The target was a DUF6916 domain-containing protein from Entotheonella.

Target sequence: MARSLTPATFEGHEQETFYLMADETLVACELVEVERIKMPPPKKWGSAGHPLREEPFKIVFRGPLEHLLPQRTYPVRHDGLGELGGIFVVPIDKDEKGYYYEAIFN

Starting minibinder: SRRRLKEAFKEAYKEIVKEEIKKYGIKSLEEYIEFVKKQNPDASPSTIEAQVYYYGPEIFEEIFNQ

In silico complex, binder last:
Amino acid sequence: MARSLTPATFEGHEQETFYLMADETLVACELVEVERIKMPPPKKWGSAGHPLREEPFKIVFRGPLEHLLPQRTYPVRHDGLGELGGIFVVPIDKDEKGYYYEAIFN
Amino acid sequence: SRRRLKEAFKEAYKEIVKEEIKKYGIKSLEEYIEFVKKQNPDASPSTIEAQVYYYGPEIFEEIFNQ
């Protein structure tokens, strides 16, 4: 069973390396942001019965410029935290340091 | 500021979904969510919908009304 992820899972691990498994390649990314967020007022989008968590949050990873990861779910690993399961990420920014990937947890 | 950063990410997200909608001929928000879920069966629960919902369904209305 996949591990339940909360802001506390990631808080304290900023600037640490998280590995996103792209097919057969581990892509070393840095956790650059963990933010507890407020979701917009509830709307039903065919998700009837989906639980809402008490602590919605987002994280941002930064990965290398030579390997753009398309919007997809990647198995994620961290040396200290172990296997974190599949995390759906979206490449939402780019700068000279790398590509930035956002995951939002509700 | 955090508000300015969120708006920049929202615009980037809109462009990504717009490209996917065009590429795969997606016709509605509901179809988009189901498409992404089928492509991501191992995603952590509700993260796909959270990405959509966080930025608001109105960006999809803009895309489909163009």

All structures and binding effects described here were predicted by computation, not measured.

## Step 1: Y53H

The Y53H mutation was predicted to weaken binding greatly. The binder's Tyr53 had lain along the target's Met39, Pro40, Pro41, Pro42, Lys43 and Trp45, hydrogen bonding to the backbone of that stretch. The histidine variant could not be placed reliably, perhaps because its smaller ring could neither cover that surface nor reach the backbone. The starting design remained the baseline.

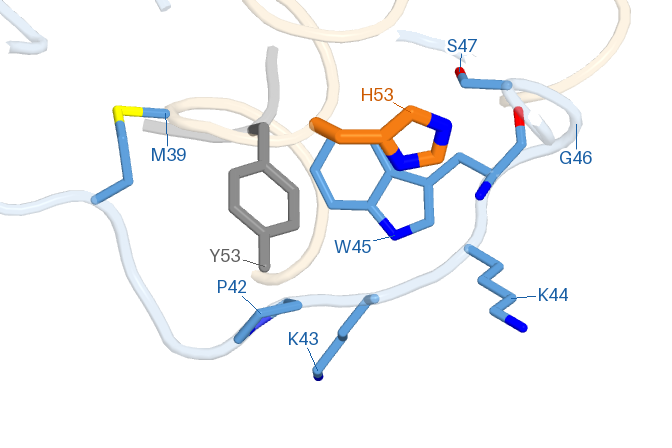
Y53H laid onto the earlier pose near Met39, Pro42, Lys43 and Trp45, with the old side chain gray, the new one orange and target residues blue. The close-ups each come from a single predicted structure, whose polar contacts are dashed; the text counts only contacts that most of the models share.

## Step 2: S46Y

With S46Y, the binder was predicted to bind more tightly. Its loop residue Ser46 had hydrogen bonded to the backbone of the target's Asn106, whereas tyrosine only grazed that residue. These contacts did not explain the gain, but the variant became the baseline.

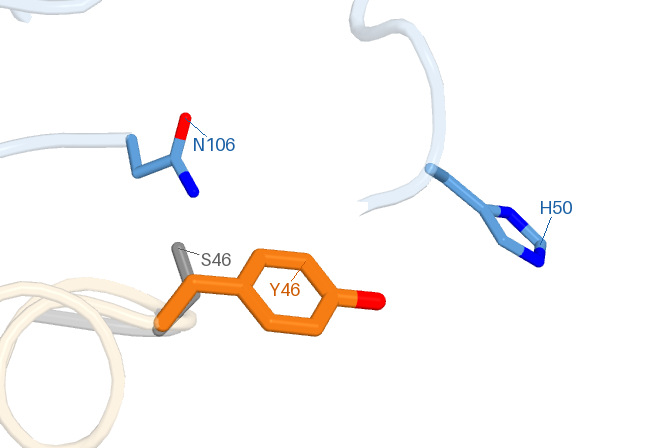
S46Y beside the target's His50 and Asn106.

## Step 3: A12V

A12V, in the binder's first helix, brought a predicted loss. Alanine had rested on the target's Ile92, and valine also reached Pro91 and Asp93. The pose shifted, however: the binder's Phe9 left Glu102, and its Ala50 traded Ile104 for Trp45. The branched side chain may have been too bulky for a close fit, and Ala12 stayed.

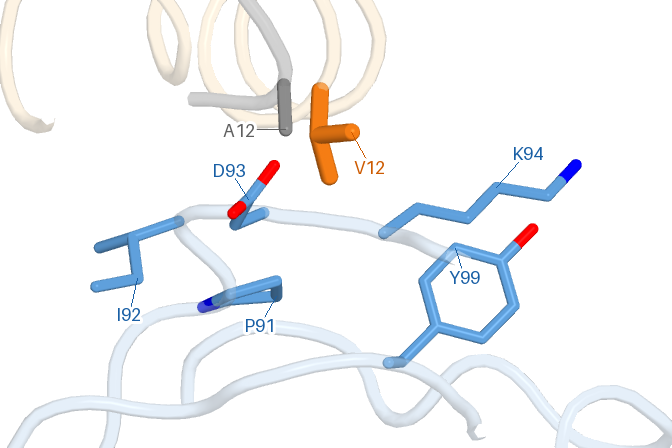
A12V near the target's Pro91, Ile92 and Asp93, with the old binder laid onto the new pose.

## Step 4: F9K

The F9K mutation was expected to help. Phe9, in the first helix, had packed against the target's Ile92, Asp93 and Glu102. Lysine kept only the Ile92 contact and came close to the like charge of the target's Lys58. A positive side chain may have suited the acidic neighbors better, although no salt bridge appeared in this model. Lys9 joined the baseline.

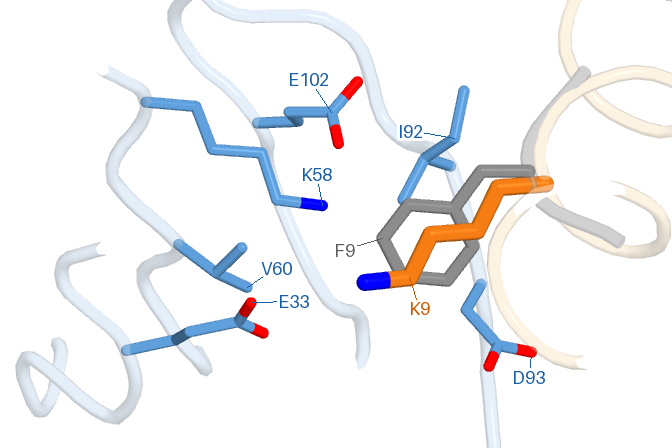
F9K among the target's Lys58, Ile92, Asp93 and Glu102.

## Step 5: Q51T

Q51T produced a large predicted gain. In the binder's third helix, Gln51 had touched the target's Val90 and Ile104 and hydrogen bonded to Glu102; threonine packed against Phe88 instead. The binder's Lys9 now formed a salt bridge with Glu102 and its Tyr13 settled on Val90, at the cost of some packing by Ala43 and Tyr55. The shorter side chain plausibly made room for these partners. The mutation was carried forward.

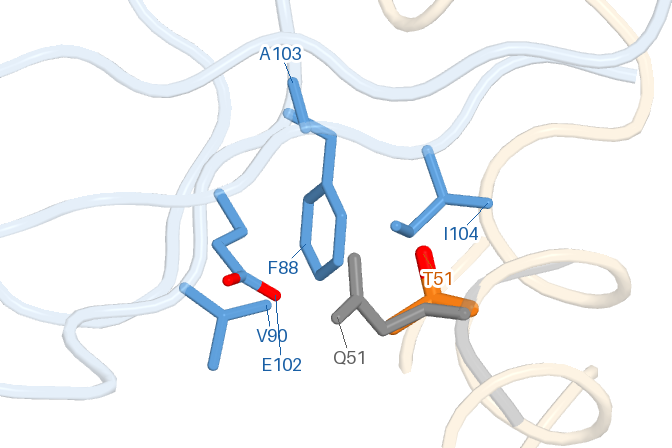
Q51T with the target's Phe88, Val90, Glu102 and Ile104.

## Step 6: Y55S

Y55S was expected to hurt badly. From the third helix, Tyr55 had packed on the target's Ile92 and hydrogen bonded to Glu102. Serine kept a hydroxyl but presumably lacked the reach for either role, and no dependable pose emerged. Tyr55 was retained.

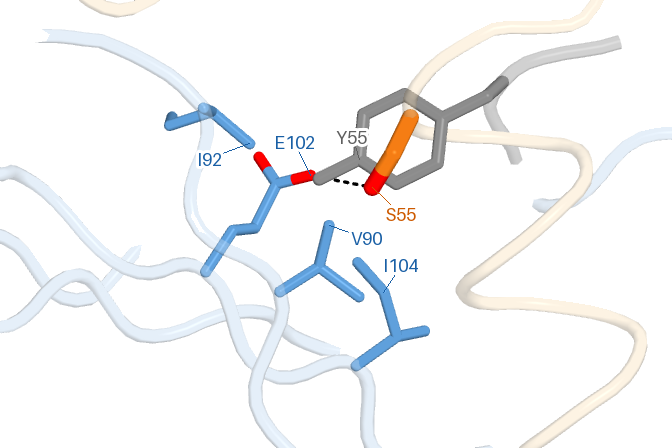
The Y55S site near the target's Ile92 and Glu102.

## Step 7: K10Y

The K10Y variant was predicted to bind much more weakly. Neither residue at this first-helix position made steady contact with the target. Elsewhere, the binder's Asn40 lost its side-chain hydrogen bond and packing with Thr73, and Ile16 left Gln71, while Thr51 gained Ile104. The effect appeared indirect, and the baseline stood.

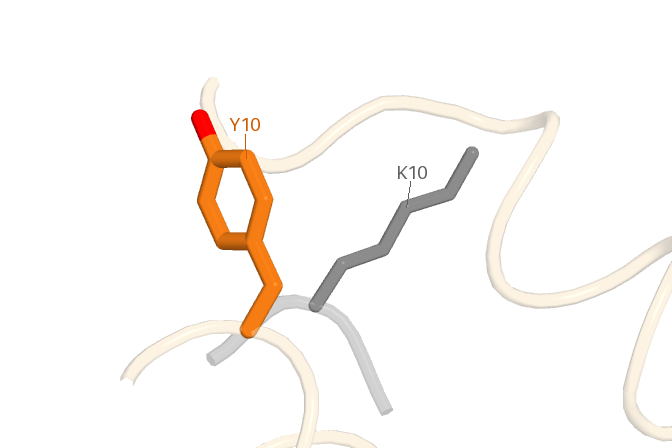
K10Y, with no target residue close enough to draw.

## Step 8: Y13L

For Y13L, the prediction was a large loss. Tyr13 had packed from the first helix onto the target's Val90, and the leucine variant had no trustworthy placement. Hydrophobicity alone seemed insufficient here, possibly because the contact needed a long, flat ring. The mutation was dropped.

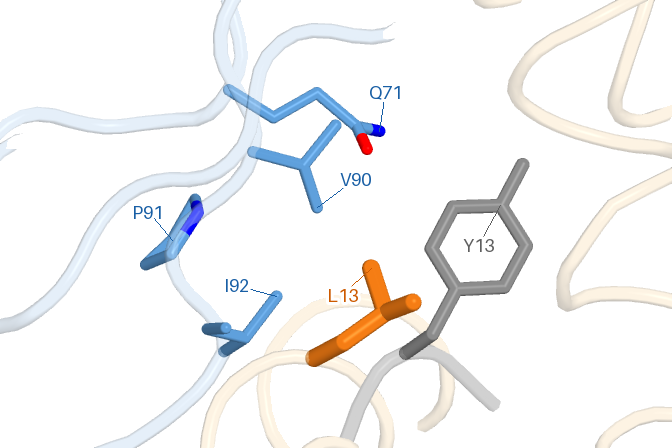
The Y13L site near the target's Val90, Pro91 and Ile92.

## Step 9: Y46W

Y46W was predicted to weaken binding. In the current baseline, Tyr46 packed against the target's His50, Pro51 and Leu52 and hydrogen bonded to the His50 backbone. Tryptophan still covered His50 and Pro51 but lost Leu52 and the hydrogen bond, suggesting that tyrosine's shape and hydroxyl fitted this loop better. Tyr46 stayed.

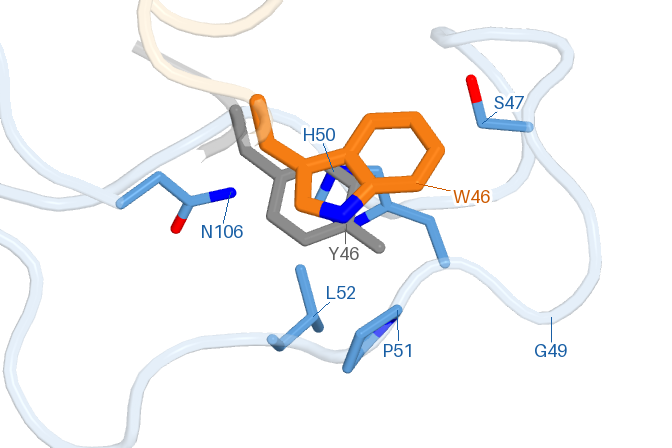
Y46W against the target's His50, Pro51 and Leu52.

## Step 10: K14Y

With K14Y, predicted binding fell sharply. Neither side chain at this first-helix site touched the target steadily, yet the pose moved. The binder's Asn40 and Tyr53 lost packing on Thr73 and Pro40, respectively, and its Thr47 lost a hydrogen bond to the Ile104 backbone. Local contacts offered no cause, and Lys14 was kept.

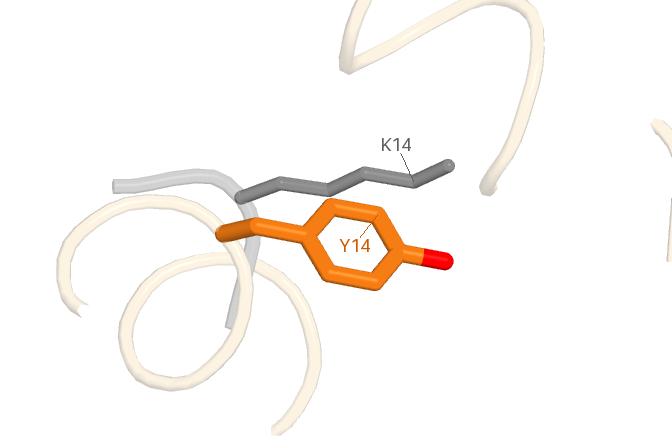
K14Y, with the old binder laid onto the new pose and no target residue near enough to show.

## Step 11: E30D

E30D left predicted binding essentially unchanged. It preserved the charge at a second-helix position that had no steady target contact before or after. The binder's Tyr53 stopped packing on the target's Lys44, with little apparent consequence. The baseline kept Glu30.

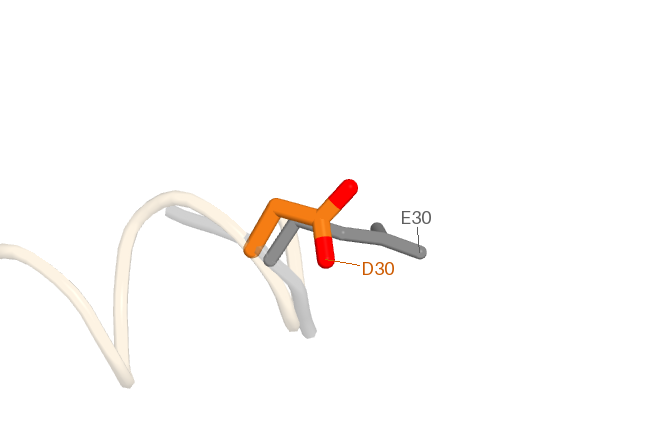
E30D, with no target residue within drawing range.

## Step 12: R2K

The R2K variant was predicted to bind more weakly. Arg2, at the start of the first helix, had formed a salt bridge with the target's Glu35, which lysine failed to hold despite its matching charge. Hydrogen bonds from the binder's Tyr53 to the Lys44 backbone and from Tyr54 to Lys58 also disappeared. Arginine's longer reach and broad guanidinium group probably mattered, and it was retained.

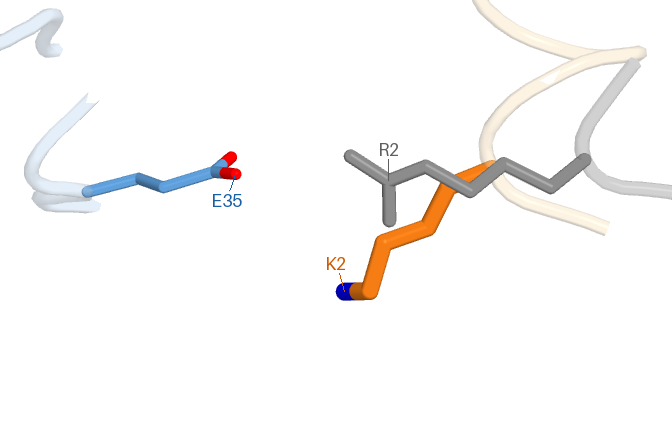
R2K near the target's Glu35.

## Step 13: I16N

I16N led to a large predicted loss. Ile16, in the first helix, had packed on the target's Gln71 and Pro91; asparagine offered only a hydrogen bond to Gln71. The binder's Glu20 lost its own bond to Gln71, and Lys9 switched from Glu102 to Glu33. New packing by Thr47 and Thr51 apparently could not compensate for losing a nonpolar anchor. The baseline was unchanged.

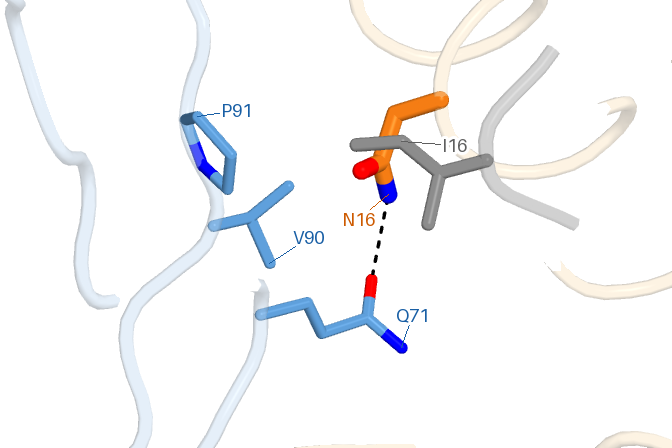
I16N beside the target's Gln71, Val90 and Pro91.

## Step 14: Y46T

Y46T was predicted to weaken binding substantially. Threonine kept none of tyrosine's steady contacts with the target's His50, Pro51 and Leu52. The binder's Ile48 also left Phe88, and its Thr47 and Tyr53 lost hydrogen bonds to the target backbone. With serine and tryptophan also faring worse than tyrosine, this site seemed to reward a long ring tipped with a hydroxyl. Tyr46 remained.

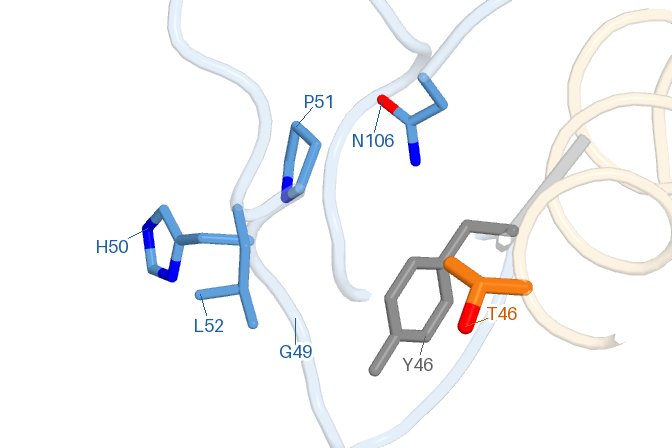
Y46T near the target's His50, Pro51 and Leu52.

## Step 15: T47I

The T47I mutation was expected to hurt considerably. At the start of the third helix, Thr47 had hydrogen bonded to the backbone of the target's Ile104. Isoleucine, which has no hydroxyl, packed on Phe105 and Asn106 instead. The pose shifted, loosening the binder's Asn40 from Thr73 and Ile16 from Gln71. The hydrogen bond may have held the helix in register, and threonine stayed.

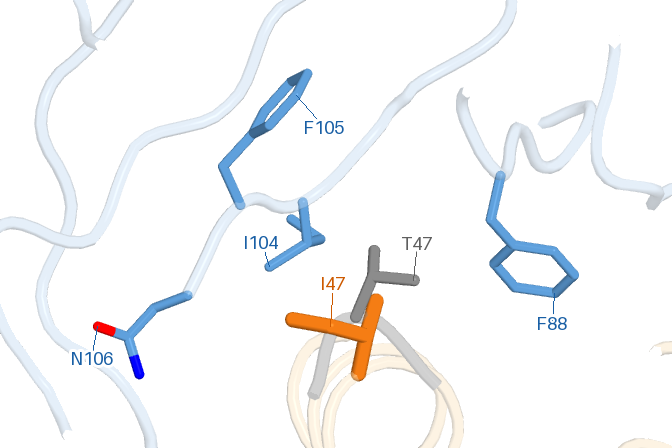
T47I with the target's Ile104, Phe105 and Asn106.

## Step 16: R2Y

With R2Y, the design was predicted to bind far more weakly. The neutral ring could not replace arginine's salt bridge to the target's Glu35 and found no other steady partner. The binder's Tyr54 also lost its hydrogen bond to Lys58. The variant was set aside.

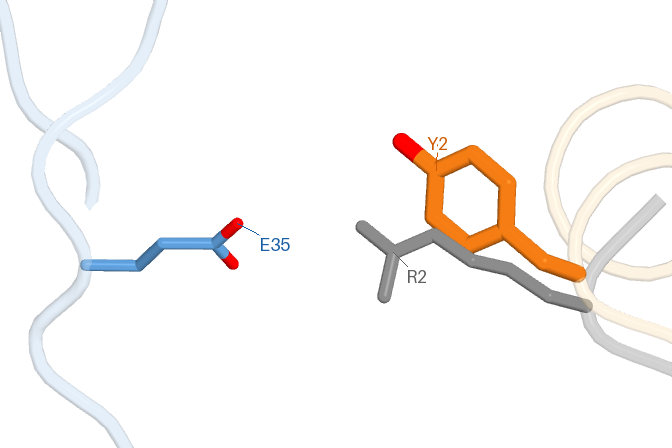
R2Y near the target's Glu35.

## Step 17: Y55R

Y55R gave a large predicted loss. Arginine still packed on the target's Ile92 and replaced tyrosine's hydrogen bond to Glu102 with a salt bridge. The pose changed, though, and the binder's Lys9, Ile16 and Asn40 lost packing while Ala43 and Tyr54 gained some. Taken with the serine result, this suggested that the rigid ring mattered as well as the polar tip. Tyr55 was kept.

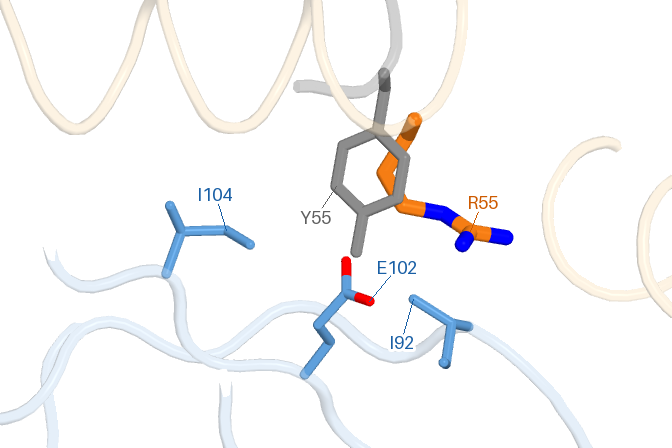
Y55R among the target's Ile92, Glu102 and Ile104.

## Step 18: R2T

R2T was expected to hurt binding. Short, neutral threonine lost the salt bridge to the target's Glu35, with no contact changes elsewhere. Every replacement tried here had given up that pairing, which made it a likely shared cause of the losses. Arg2 stayed in the baseline.

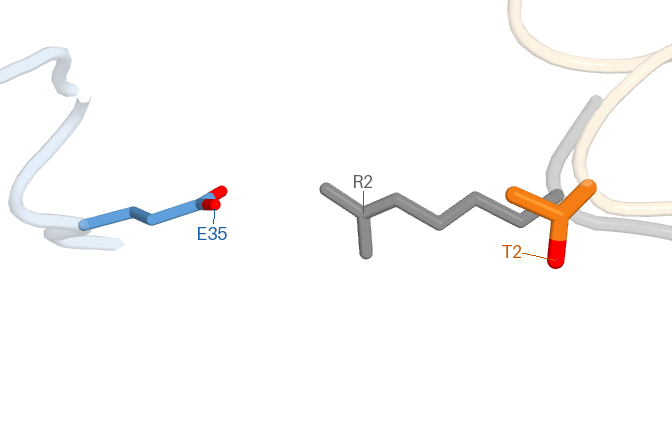
R2T near the target's Glu35.

## Step 19: A50L

For A50L, much weaker binding was predicted. Ala50, in the third helix, had only brushed the target's Met39, Trp45, Ile104 and Asn106. Leucine packed against Met39, Trp45 and Asn106, but the binder's Tyr53 and Tyr54 lost their hydrogen bonds to the Lys44 backbone and Lys58. The added bulk probably displaced these neighbors, and alanine was retained.

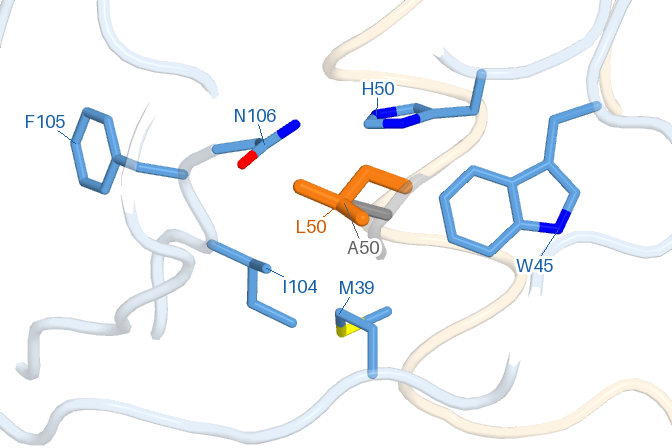
A50L among the target's Met39, Trp45, Ile104 and Asn106.

## What the predictions favored

The best design combined S46Y, F9K and Q51T and was predicted to bind much more tightly than the starting binder, with a confidently modelled interface.

Final sequence: SRRRLKEAKKEAYKEIVKEEIKKYGIKSLEEYIEFVKKQNPDASPYTIEATVYYYGPEIFEEIFNQ

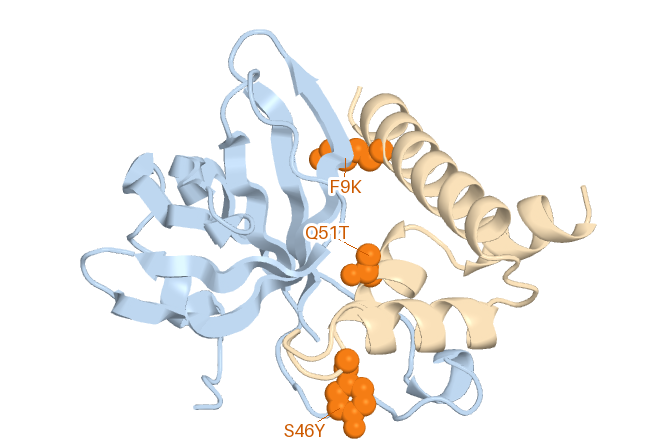
The final complex, with the target pale blue, the binder pale orange and side chains that differ from the start as orange spheres.

The predictions favored binder tyrosines at position 13 over the target's Val90, at 46 against the His50 loop, at 53 beside Pro40 and Trp45, and at 55 between Ile92 and Glu102. They also favored nonpolar Ile16 on Pro91, short Thr51 on Phe88, and the Thr47 hydroxyl at the Ile104 backbone. The target's Glu35 and Glu102 were best matched by Arg2 and Lys9. The binder's Glu20, Tyr32, Val36, Asn40, Ile48, Glu49 and Tyr54 also lined the interface but were never varied.

The changes to avoid, on these predictions, were enlarging Ala12 or Ala50, replacing the favored tyrosines or Arg2, making position 16 polar, removing the hydroxyl at 47, and putting tyrosine in place of Lys10 or Lys14. An added contact was generally a poor trade when it disturbed the surrounding fit.